# Varying a nanobody against glycine cleavage system H protein

The nanobody covered a patch of helix, strand and loop on its target, the glycine cleavage system H protein from Methylophilaceae. This surface mixed hydrophobic and polar side chains and included the end of the chain.

Target sequence: MSAGLKYFFSKDHTWAALSDDGLWMVGITDYAQNMLGDVVFVDPPKVGQSVAQFTVCGLIESVKTGSDIYAPLSGVVQAINEEALTSPEKINDHPYNTWIFKLAADASGADALLDQAAYDAQL

Starting binder: QLQLVESGGGLVQAGGSMRLSCAASGTIDSYLVGWHRQAPGKQRELVAKIFGKYINYDDSVKGRFTISRDNTKNTVYLQMNSLKVEDTAVYYCAATKGLSSEPDYWGQGTQVTVSS

In silico complex, binder last:
Amino acid sequence: MSAGLKYFFSKDHTWAALSDDGLWMVGITDYAQNMLGDVVFVDPPKVGQSVAQFTVCGLIESVKTGSDIYAPLSGVVQAINEEALTSPEKINDHPYNTWIFKLAADASGADALLDQAAYDAQL
Amino acid sequence: QLQLVESGGGLVQAGGSMRLSCAASGTIDSYLVGWHRQAPGKQRELVAKIFGKYINYDDSVKGRFTISRDNTKNTVYLQMNSLKVEDTAVYYCAATKGLSSEPDYWGQGTQVTVSS
Repeated sequence: MSAGLKYFFSKDHTWAALSDDGLWMVGITDYAQNMLGDVVFVDPPKVGQSVAQFTVCGLIESVKTGSDIYAPLSGVVQAINEEALTSPEKINDHPYNTWIFKLAADASGADALLDQAAYDAQL
Repeated sequence: QLQLVESGGGLVQAGGSMRLSCAASGTIDSYLVGWHRQAPGKQRELVAKIFGKYINYDDSVKGRFTISRDNTKNTVYLQMNSLKVEDTAVYYCAATKGLSSEPDYWGQGTQVTVSS
């Protein structure tokens, strides 16, 4: 995990971390990338799209299967990580450094998320 | 198409032990494999699951049941110790690929009956 960042987790294996720019970075967990295998394609939500906490907002595909991406917070999509789209294997290699999109979201939404210990306990 | 076959069920006295086996028709390394059970009149419930180093148990069986896997035999085991009458159920092996919330493949089940 990146030093100095506080990570929050959904039961749907997404993480959220507040960036220095005031936006929430979103990616998938190390457990999720292990389950999927080699990631080959990411279909993130679009910039400007509103997403609701714990609902499907995108798709991630591996050589084995596809899986939905669930939004960990309600908010508006502000940025897409083009590196995750063009080099999706980085999601496997560095899942907590390879955010997929950023949300403008209220920090109070993190109250419904799990910390690392709680997330790990249910794996 | 993965096929799962459970074996090892039967009748056992309370306090006894039993080991269930789930034989897969192919490689299971990349699957989450779980044991579920369905007691008469109840919903099917997850008992234990294993994926790589990740192992989790329902609270009702912690300390009594152990899930393990042998990838060279494509087999997952459920060791059940200190069996109770309430453990009586049909036990199903299930495999999940990717991040699906529901198993993709199910076995036919094996009956476990614990008598007092």

On the target, the patch spanned the helix carrying Tyr31, Asn34, Met35 and Leu36, the stretch from Lys64 to Ser67, and the tail from Ala121 to Leu123. Numbering runs sequentially along each chain, without an antibody scheme, and CDR1 to CDR3 are the nanobody's binding loops.

Nothing was measured in a lab: every structure and outcome was computed. Each round changed the best binder so far, called the baseline. Changed residues always belong to the binder, and the residues they touch to the target.

## Round 1

The binder received isoleucine in place of Leu32 in CDR1, which had touched Met35, and glutamine in place of Tyr54 in CDR2, which had rested against Tyr31 and Leu123. The variant was predicted to engage the target far less strongly than the baseline. It could not be placed reliably, and neither change could be blamed alone.

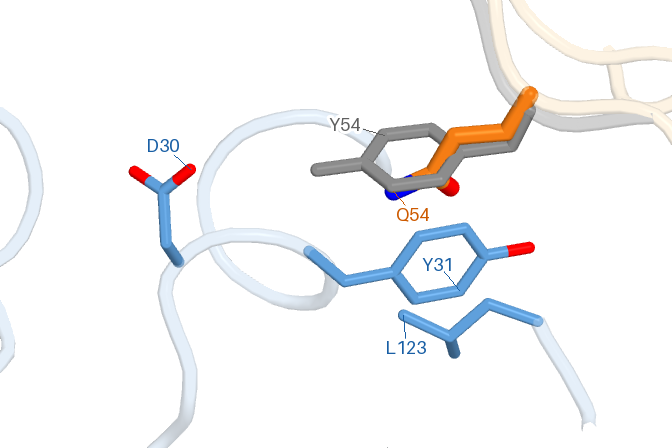
Glutamine in place of Tyr54, overlaid on the earlier pose near Tyr31 and Leu123, with the old side chain gray, the new orange and target residues blue. The close-ups each come from a single predicted structure, whose polar contacts are dashed; some don't hold up in repeat predictions, and the text doesn't count them.

## Round 2

Tryptophan went in place of both Phe51 and Ile55 in CDR2. Phe51 had lain against Asn34 and Met35, while Ile55 had grazed Leu123. Against the baseline, the pair lost heavily on predicted binding. No dependable pose emerged, perhaps because there was too little room for the added bulk.

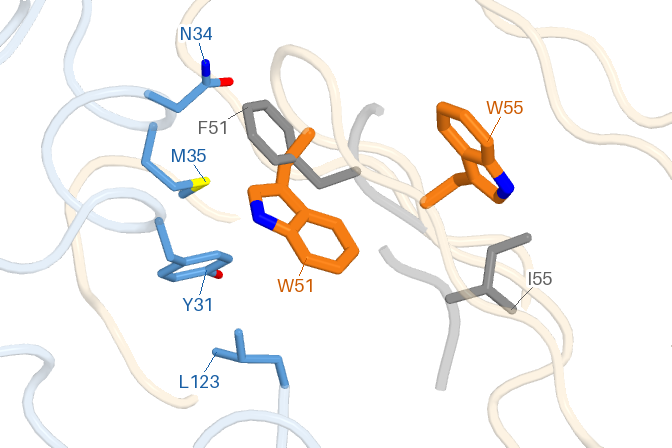
Tryptophans in place of Phe51 and Ile55, near target Asn34, Met35 and Leu123.

## Round 3

Proline went in place of Gly98 in CDR3, which had brushed Met35, Leu36 and Thr65. The computed reading was probably no real difference in affinity, so glycine stayed.

Proline pressed against all three and Ser67, but the binder shifted. It gained contacts with Thr65, Gln122 and Lys11, while losing Ser30's hydrogen bond to Lys64, Leu32's contact with Met35 and Tyr54's with Leu123. Gains and losses plausibly cancelled.

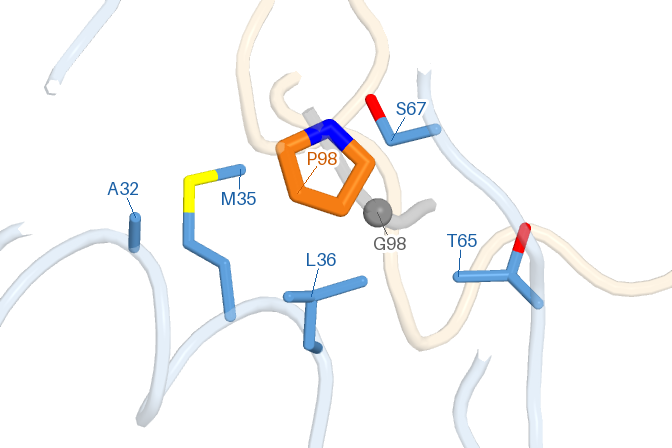
Proline in place of Gly98, near target Met35, Leu36, Thr65 and Ser67.

## Round 4

CDR2 received isoleucine in place of Lys49, which had skimmed Gln122 and Leu123, and tyrosine in place of Phe51, the partner of Asn34 and Met35. The model suggested that affinity ended far lower than before. Placement was uncertain, so either the lost charge or the added hydroxyl could have been responsible.

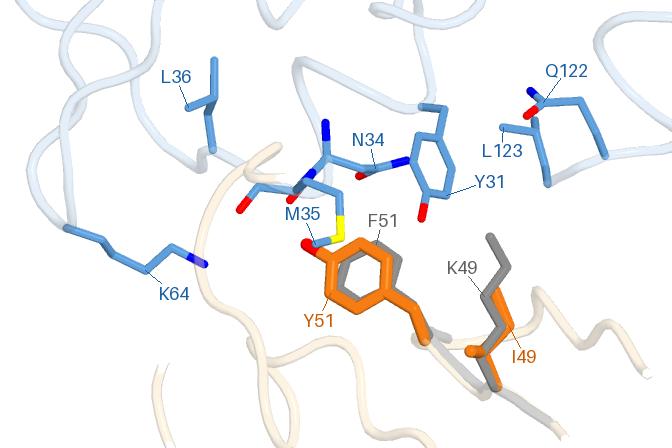
Isoleucine and tyrosine in place of Lys49 and Phe51, overlaid on the earlier pose near target Asn34, Met35 and Gln122.

## Round 5

Glutamine went in place of Ser30 in CDR1, which had touched Lys64 and shared a backbone hydrogen bond with it. Proline went in place of Ser101 in CDR3, which had no steady contact. This entry was a predicted improvement and became the baseline.

Gln30 kept the hydrogen bond, and Pro101 grazed Tyr70. Elsewhere, binder Lys49 bonded to the backbone of Gln122, and binder Lys97 bonded to that of Lys64 and touched Thr65. Proline restricts backbone motion and may have steadied CDR3, though neither change was tested alone.

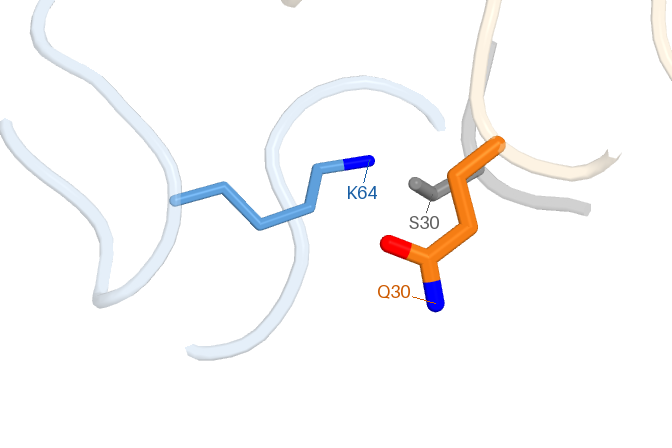
Glutamine in place of Ser30, beside target Lys64.

## Round 6

Asparagine went in place of Lys97 in CDR3, which had leaned on Lys64 and Thr65 and bonded to the Lys64 backbone. Predicted binding improved, and the change was carried forward.

Asn97 retained only the Thr65 contact here, so contacts did not explain the gain. Removing a positive charge beside target Lys64 may have eased repulsion.

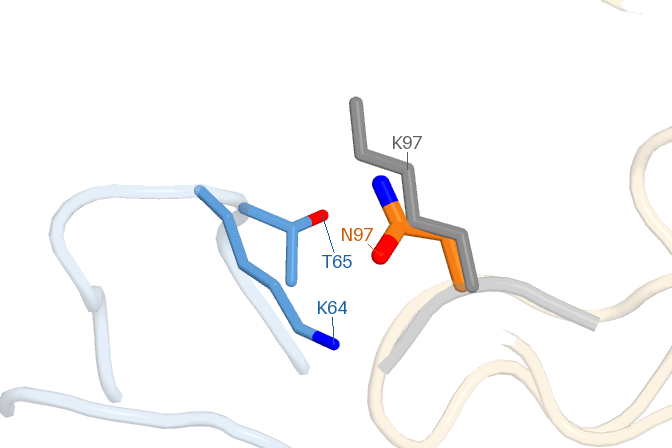
Asparagine in place of Lys97, near target Lys64 and Thr65.

## Round 7

The binder received asparagine in place of Lys49, which had bonded to the Gln122 backbone, and leucine in place of Phe51, which had covered Asn34 and Met35. The variant was predicted to engage the target much less strongly than the baseline.

Leu51 kept both partners and added Tyr31, and binder Tyr54 bonded to Asp30. However, Asn49 made no steady contact, and binder Asn56 lost its bond to the Ala121 backbone. A looser hold on the tail, the missing ring, or both may have mattered.

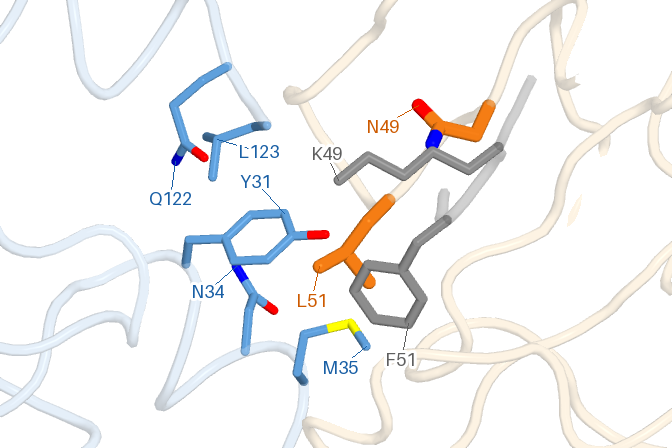
Asparagine and leucine in place of Lys49 and Phe51, near target Tyr31, Met35 and Gln122.

## Round 8

Methionine went in place of Phe51, against Asn34 and Met35. Compared with the baseline, it lost by a wide margin on predicted binding.

Yet Met51 touched Tyr31, Asn34 and Met35, and binder Tyr54 gained a hydrogen bond to Asp30. A longer list of contacts need not mean a better fit: a flat, rigid ring probably suited this helix better than a flexible chain.

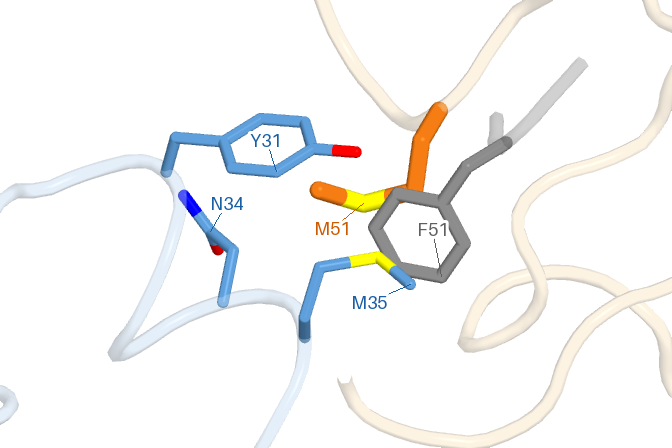
Methionine in place of Phe51, near target Tyr31, Asn34 and Met35.

## Round 9

Glutamate went in place of Leu32, which had rested on Met35. The computed reading was a probable loss in affinity. Glu32 still touched Met35 and added a hydrogen bond to Tyr31, but that may not have repaid the cost of drawing a charge out of water against a hydrophobic side chain.

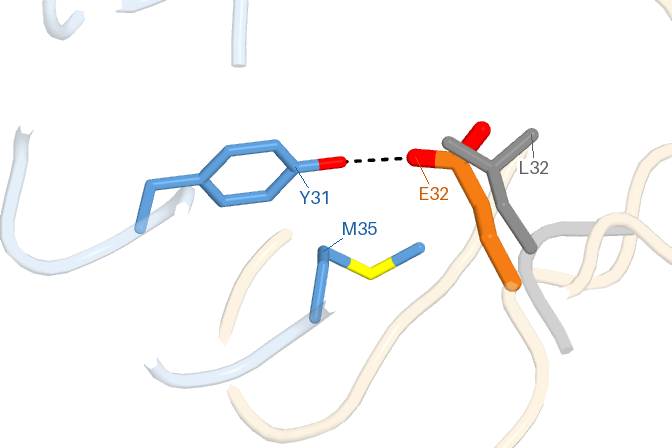
Glutamate in place of Leu32, near target Tyr31 and Met35.

## Round 10

CDR2 received glutamate in place of Phe51, beside Asn34 and Met35, and serine in place of Asn56, which had touched Leu123 and bonded to the backbones of Ala121 and Leu123. The model suggested that affinity fell far below the baseline's. No trustworthy pose resulted. Glutamate may have been too polar for its site, or serine too short to reach the tail.

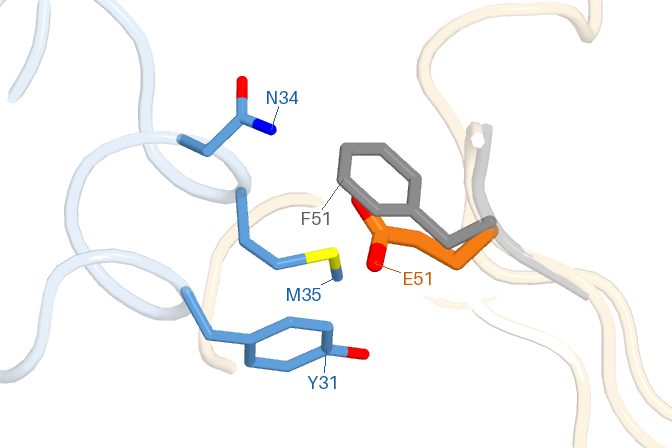
Glutamate in place of Phe51, overlaid on the earlier pose near target Tyr31, Asn34 and Met35.

## Round 11

Isoleucine went in place of Leu32, the neighbour of Met35, this time alone. This entry was a large predicted regression, with no reliable placement. The two side chains match in size and differ in branching, so shape apparently mattered. This change could have sufficed for the loss in round 1.

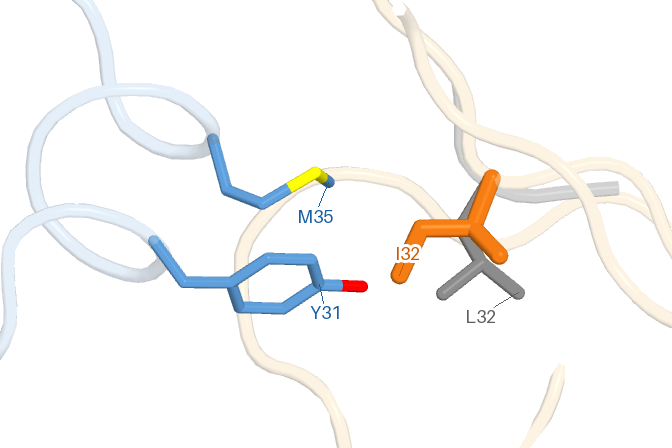
Isoleucine in place of Leu32, near target Tyr31 and Met35.

## Round 12

The binder received valine in place of Leu32, which had touched Met35, and leucine in place of Asn97, which had touched Thr65. Predicted binding deteriorated. Both new residues kept those partners, leaving the loss unexplained by contacts. Valine's shorter reach or leucine's lack of polar groups may have contributed.

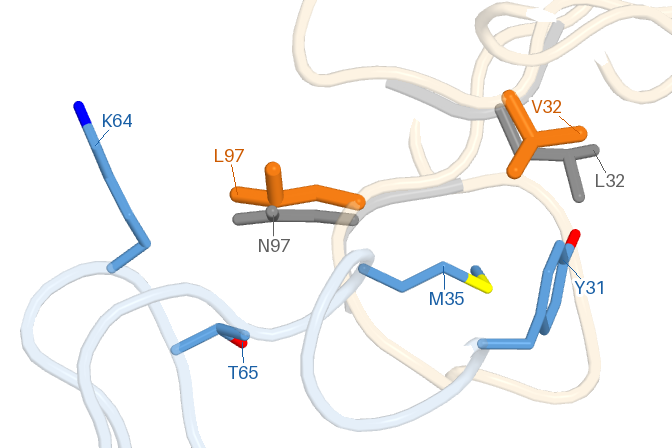
Valine and leucine in place of Leu32 and Asn97, near target Met35 and Thr65.

## Round 13

Aspartate went in place of Gln30, which had shared a backbone hydrogen bond with Lys64, and valine again in place of Leu32, against Met35. The variant was predicted to engage the target less strongly than the baseline.

Asp30 traded the hydrogen bond for packing and a salt bridge with Lys64, while Val32 still touched Met35. Valine, shared with round 12, was a plausible cause but was never isolated.

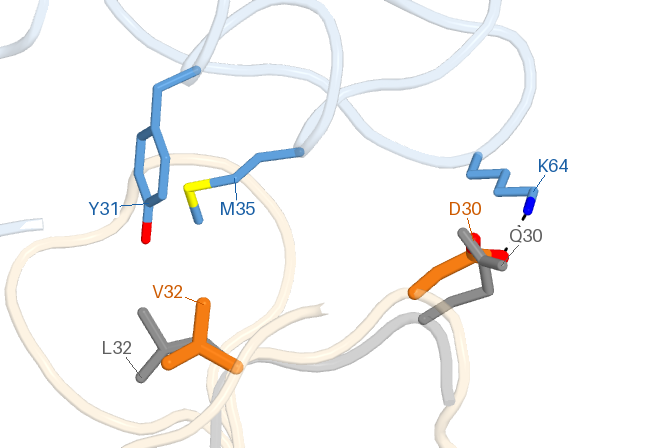
Aspartate and valine in place of Gln30 and Leu32, near target Lys64 and Met35.

## Round 14

The binder received isoleucine in place of Leu32 and leucine in place of Phe51. Both old residues had touched Met35, and Phe51 also Asn34. Against the baseline, the pair lost heavily on predicted binding and had no dependable pose. Isoleucine alone had done likewise, so leucine's share remained unknown.

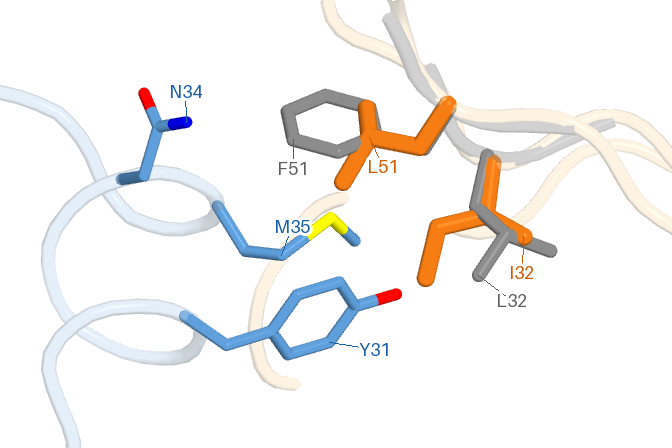
Isoleucine and leucine in place of Leu32 and Phe51, overlaid on the earlier pose near target Asn34 and Met35.

## Round 15

Glutamate went in place of Tyr54, which had lain against Tyr31 and Leu123. The computed reading was probably a large loss in affinity. The pose was uncertain, but the change removed a broad packing surface and may have brought a negative charge near target Asp30.

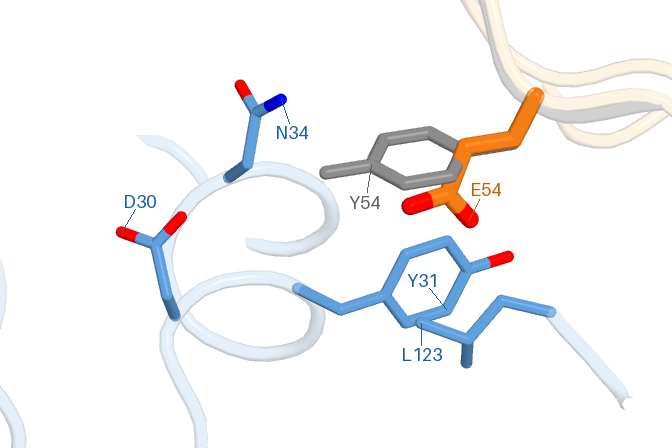
Glutamate in place of Tyr54, overlaid on the earlier pose near target Asp30, Tyr31 and Leu123.

## Round 16

Threonine went in place of Phe51, over Asn34 and Met35. The model suggested that this left affinity far lower than before, and it offered no reliable pose. A small, polar side chain presumably could not cover the helix as the ring had.

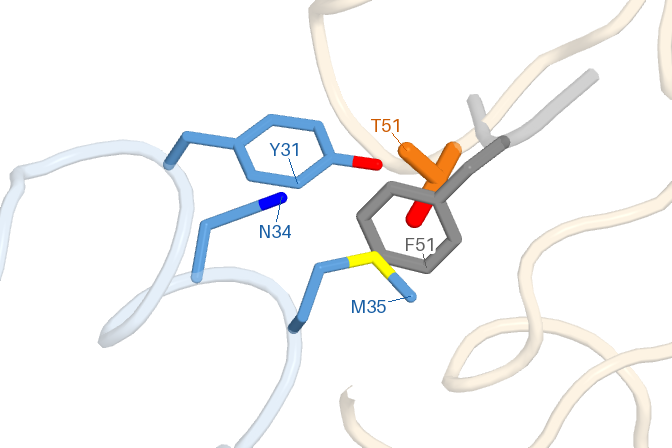
Threonine in place of Phe51, near target Tyr31, Asn34 and Met35.

## Round 17

CDR3 received phenylalanine in place of Leu99 and lysine in place of Ser100. Leu99 had touched Ala32, Met35, Leu36 and Ser67, with a backbone hydrogen bond to Ser67, which Ser100 had only grazed. This entry was a large predicted improvement and became the baseline.

Phe99 gave up Met35, kept the other contacts and reached His13, Ile28 and Ile60. Lys100 formed a hydrogen bond to Thr65. The ring probably filled a largely hydrophobic recess more completely, although the credit belonged to the pair.

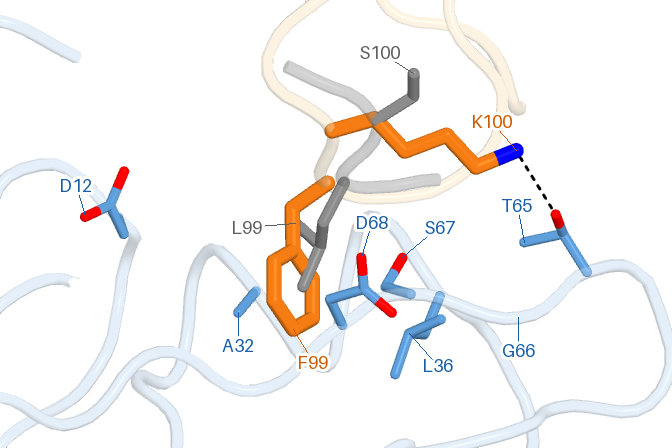
Phenylalanine and lysine in place of Leu99 and Ser100, near target Ala32, Leu36, Thr65 and Ser67.

## Round 18

Phenylalanine went in place of Leu32, against Met35, and glutamine in place of Asn97, which by now touched Lys64 and Thr65 and bonded to the side chain and backbone of Lys64. Predicted binding deteriorated sharply, and the variant could not be placed with confidence. Both replacements were larger, so either may have crowded its site.

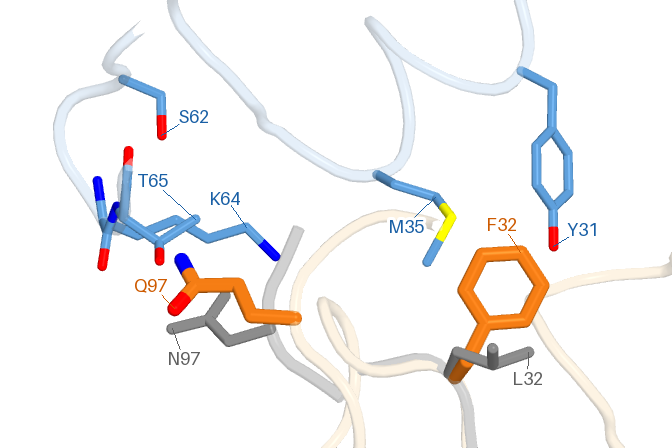
Phenylalanine and glutamine in place of Leu32 and Asn97, overlaid on the earlier pose near target Met35, Lys64 and Thr65.

## Round 19

Leucine went in place of both Lys49, which had bonded to the Gln122 backbone, and Phe99, which had nestled among His13, Ile28, Ala32, Leu36, Ile60 and Ser67. The variant was predicted to engage the target far less strongly than the baseline. It had no trustworthy pose. Losing the bond to the tail, underfilling the recess, or both could explain this.

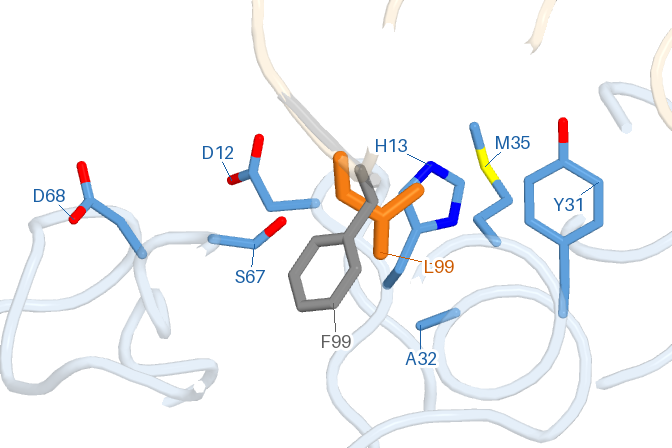
Leucine in place of Phe99, overlaid on the earlier pose near target His13, Ala32 and Ser67.

## What the target wants from a binder

The best design came from round 17 and was predicted to bind far better than the start, with a confidently modelled interface. It carried Gln30, Asn97, Phe99, Lys100 and Pro101.

Final binder: QLQLVESGGGLVQAGGSMRLSCAASGTIDQYLVGWHRQAPGKQRELVAKIFGKYINYDDSVKGRFTISRDNTKNTVYLQMNSLKVEDTAVYYCAATNGFKPEPDYWGQGTQVTVSS

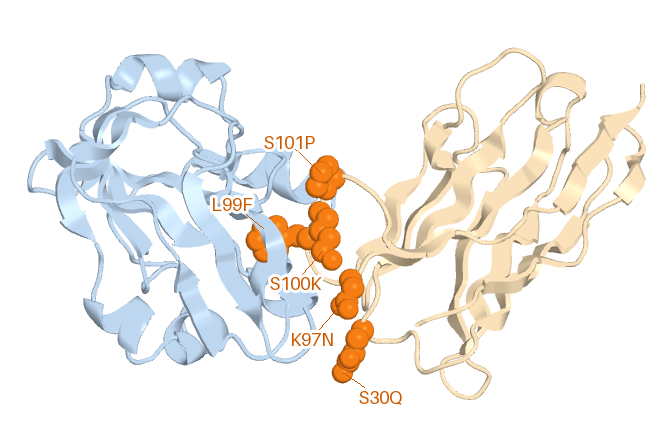
The final complex, with the target pale blue, the binder pale orange and side chains that differ from the start as orange spheres.

The predictions favored a closely fitted hydrophobic centre: binder Leu32 and Phe51 on Met35, Tyr54 against Tyr31 and Leu123, and Phe99 reaching Ile28 and Ile60. Around it they favored hydrogen bonds, from neutral Gln30 and Asn97 to Lys64, from Lys100 to Thr65, and from Lys49 and Asn56 to the backbone of the target's tail. Of the retained changes, only Asn97 was tested alone.

The predictions argued against replacing binder Leu32 or Phe51, since every variant that did so fared worse, even with similar chemistry. They also favored avoiding glutamate at binder positions 32 and 54 and lysine at 97, and preserving the central packing over trading it for an extra polar contact.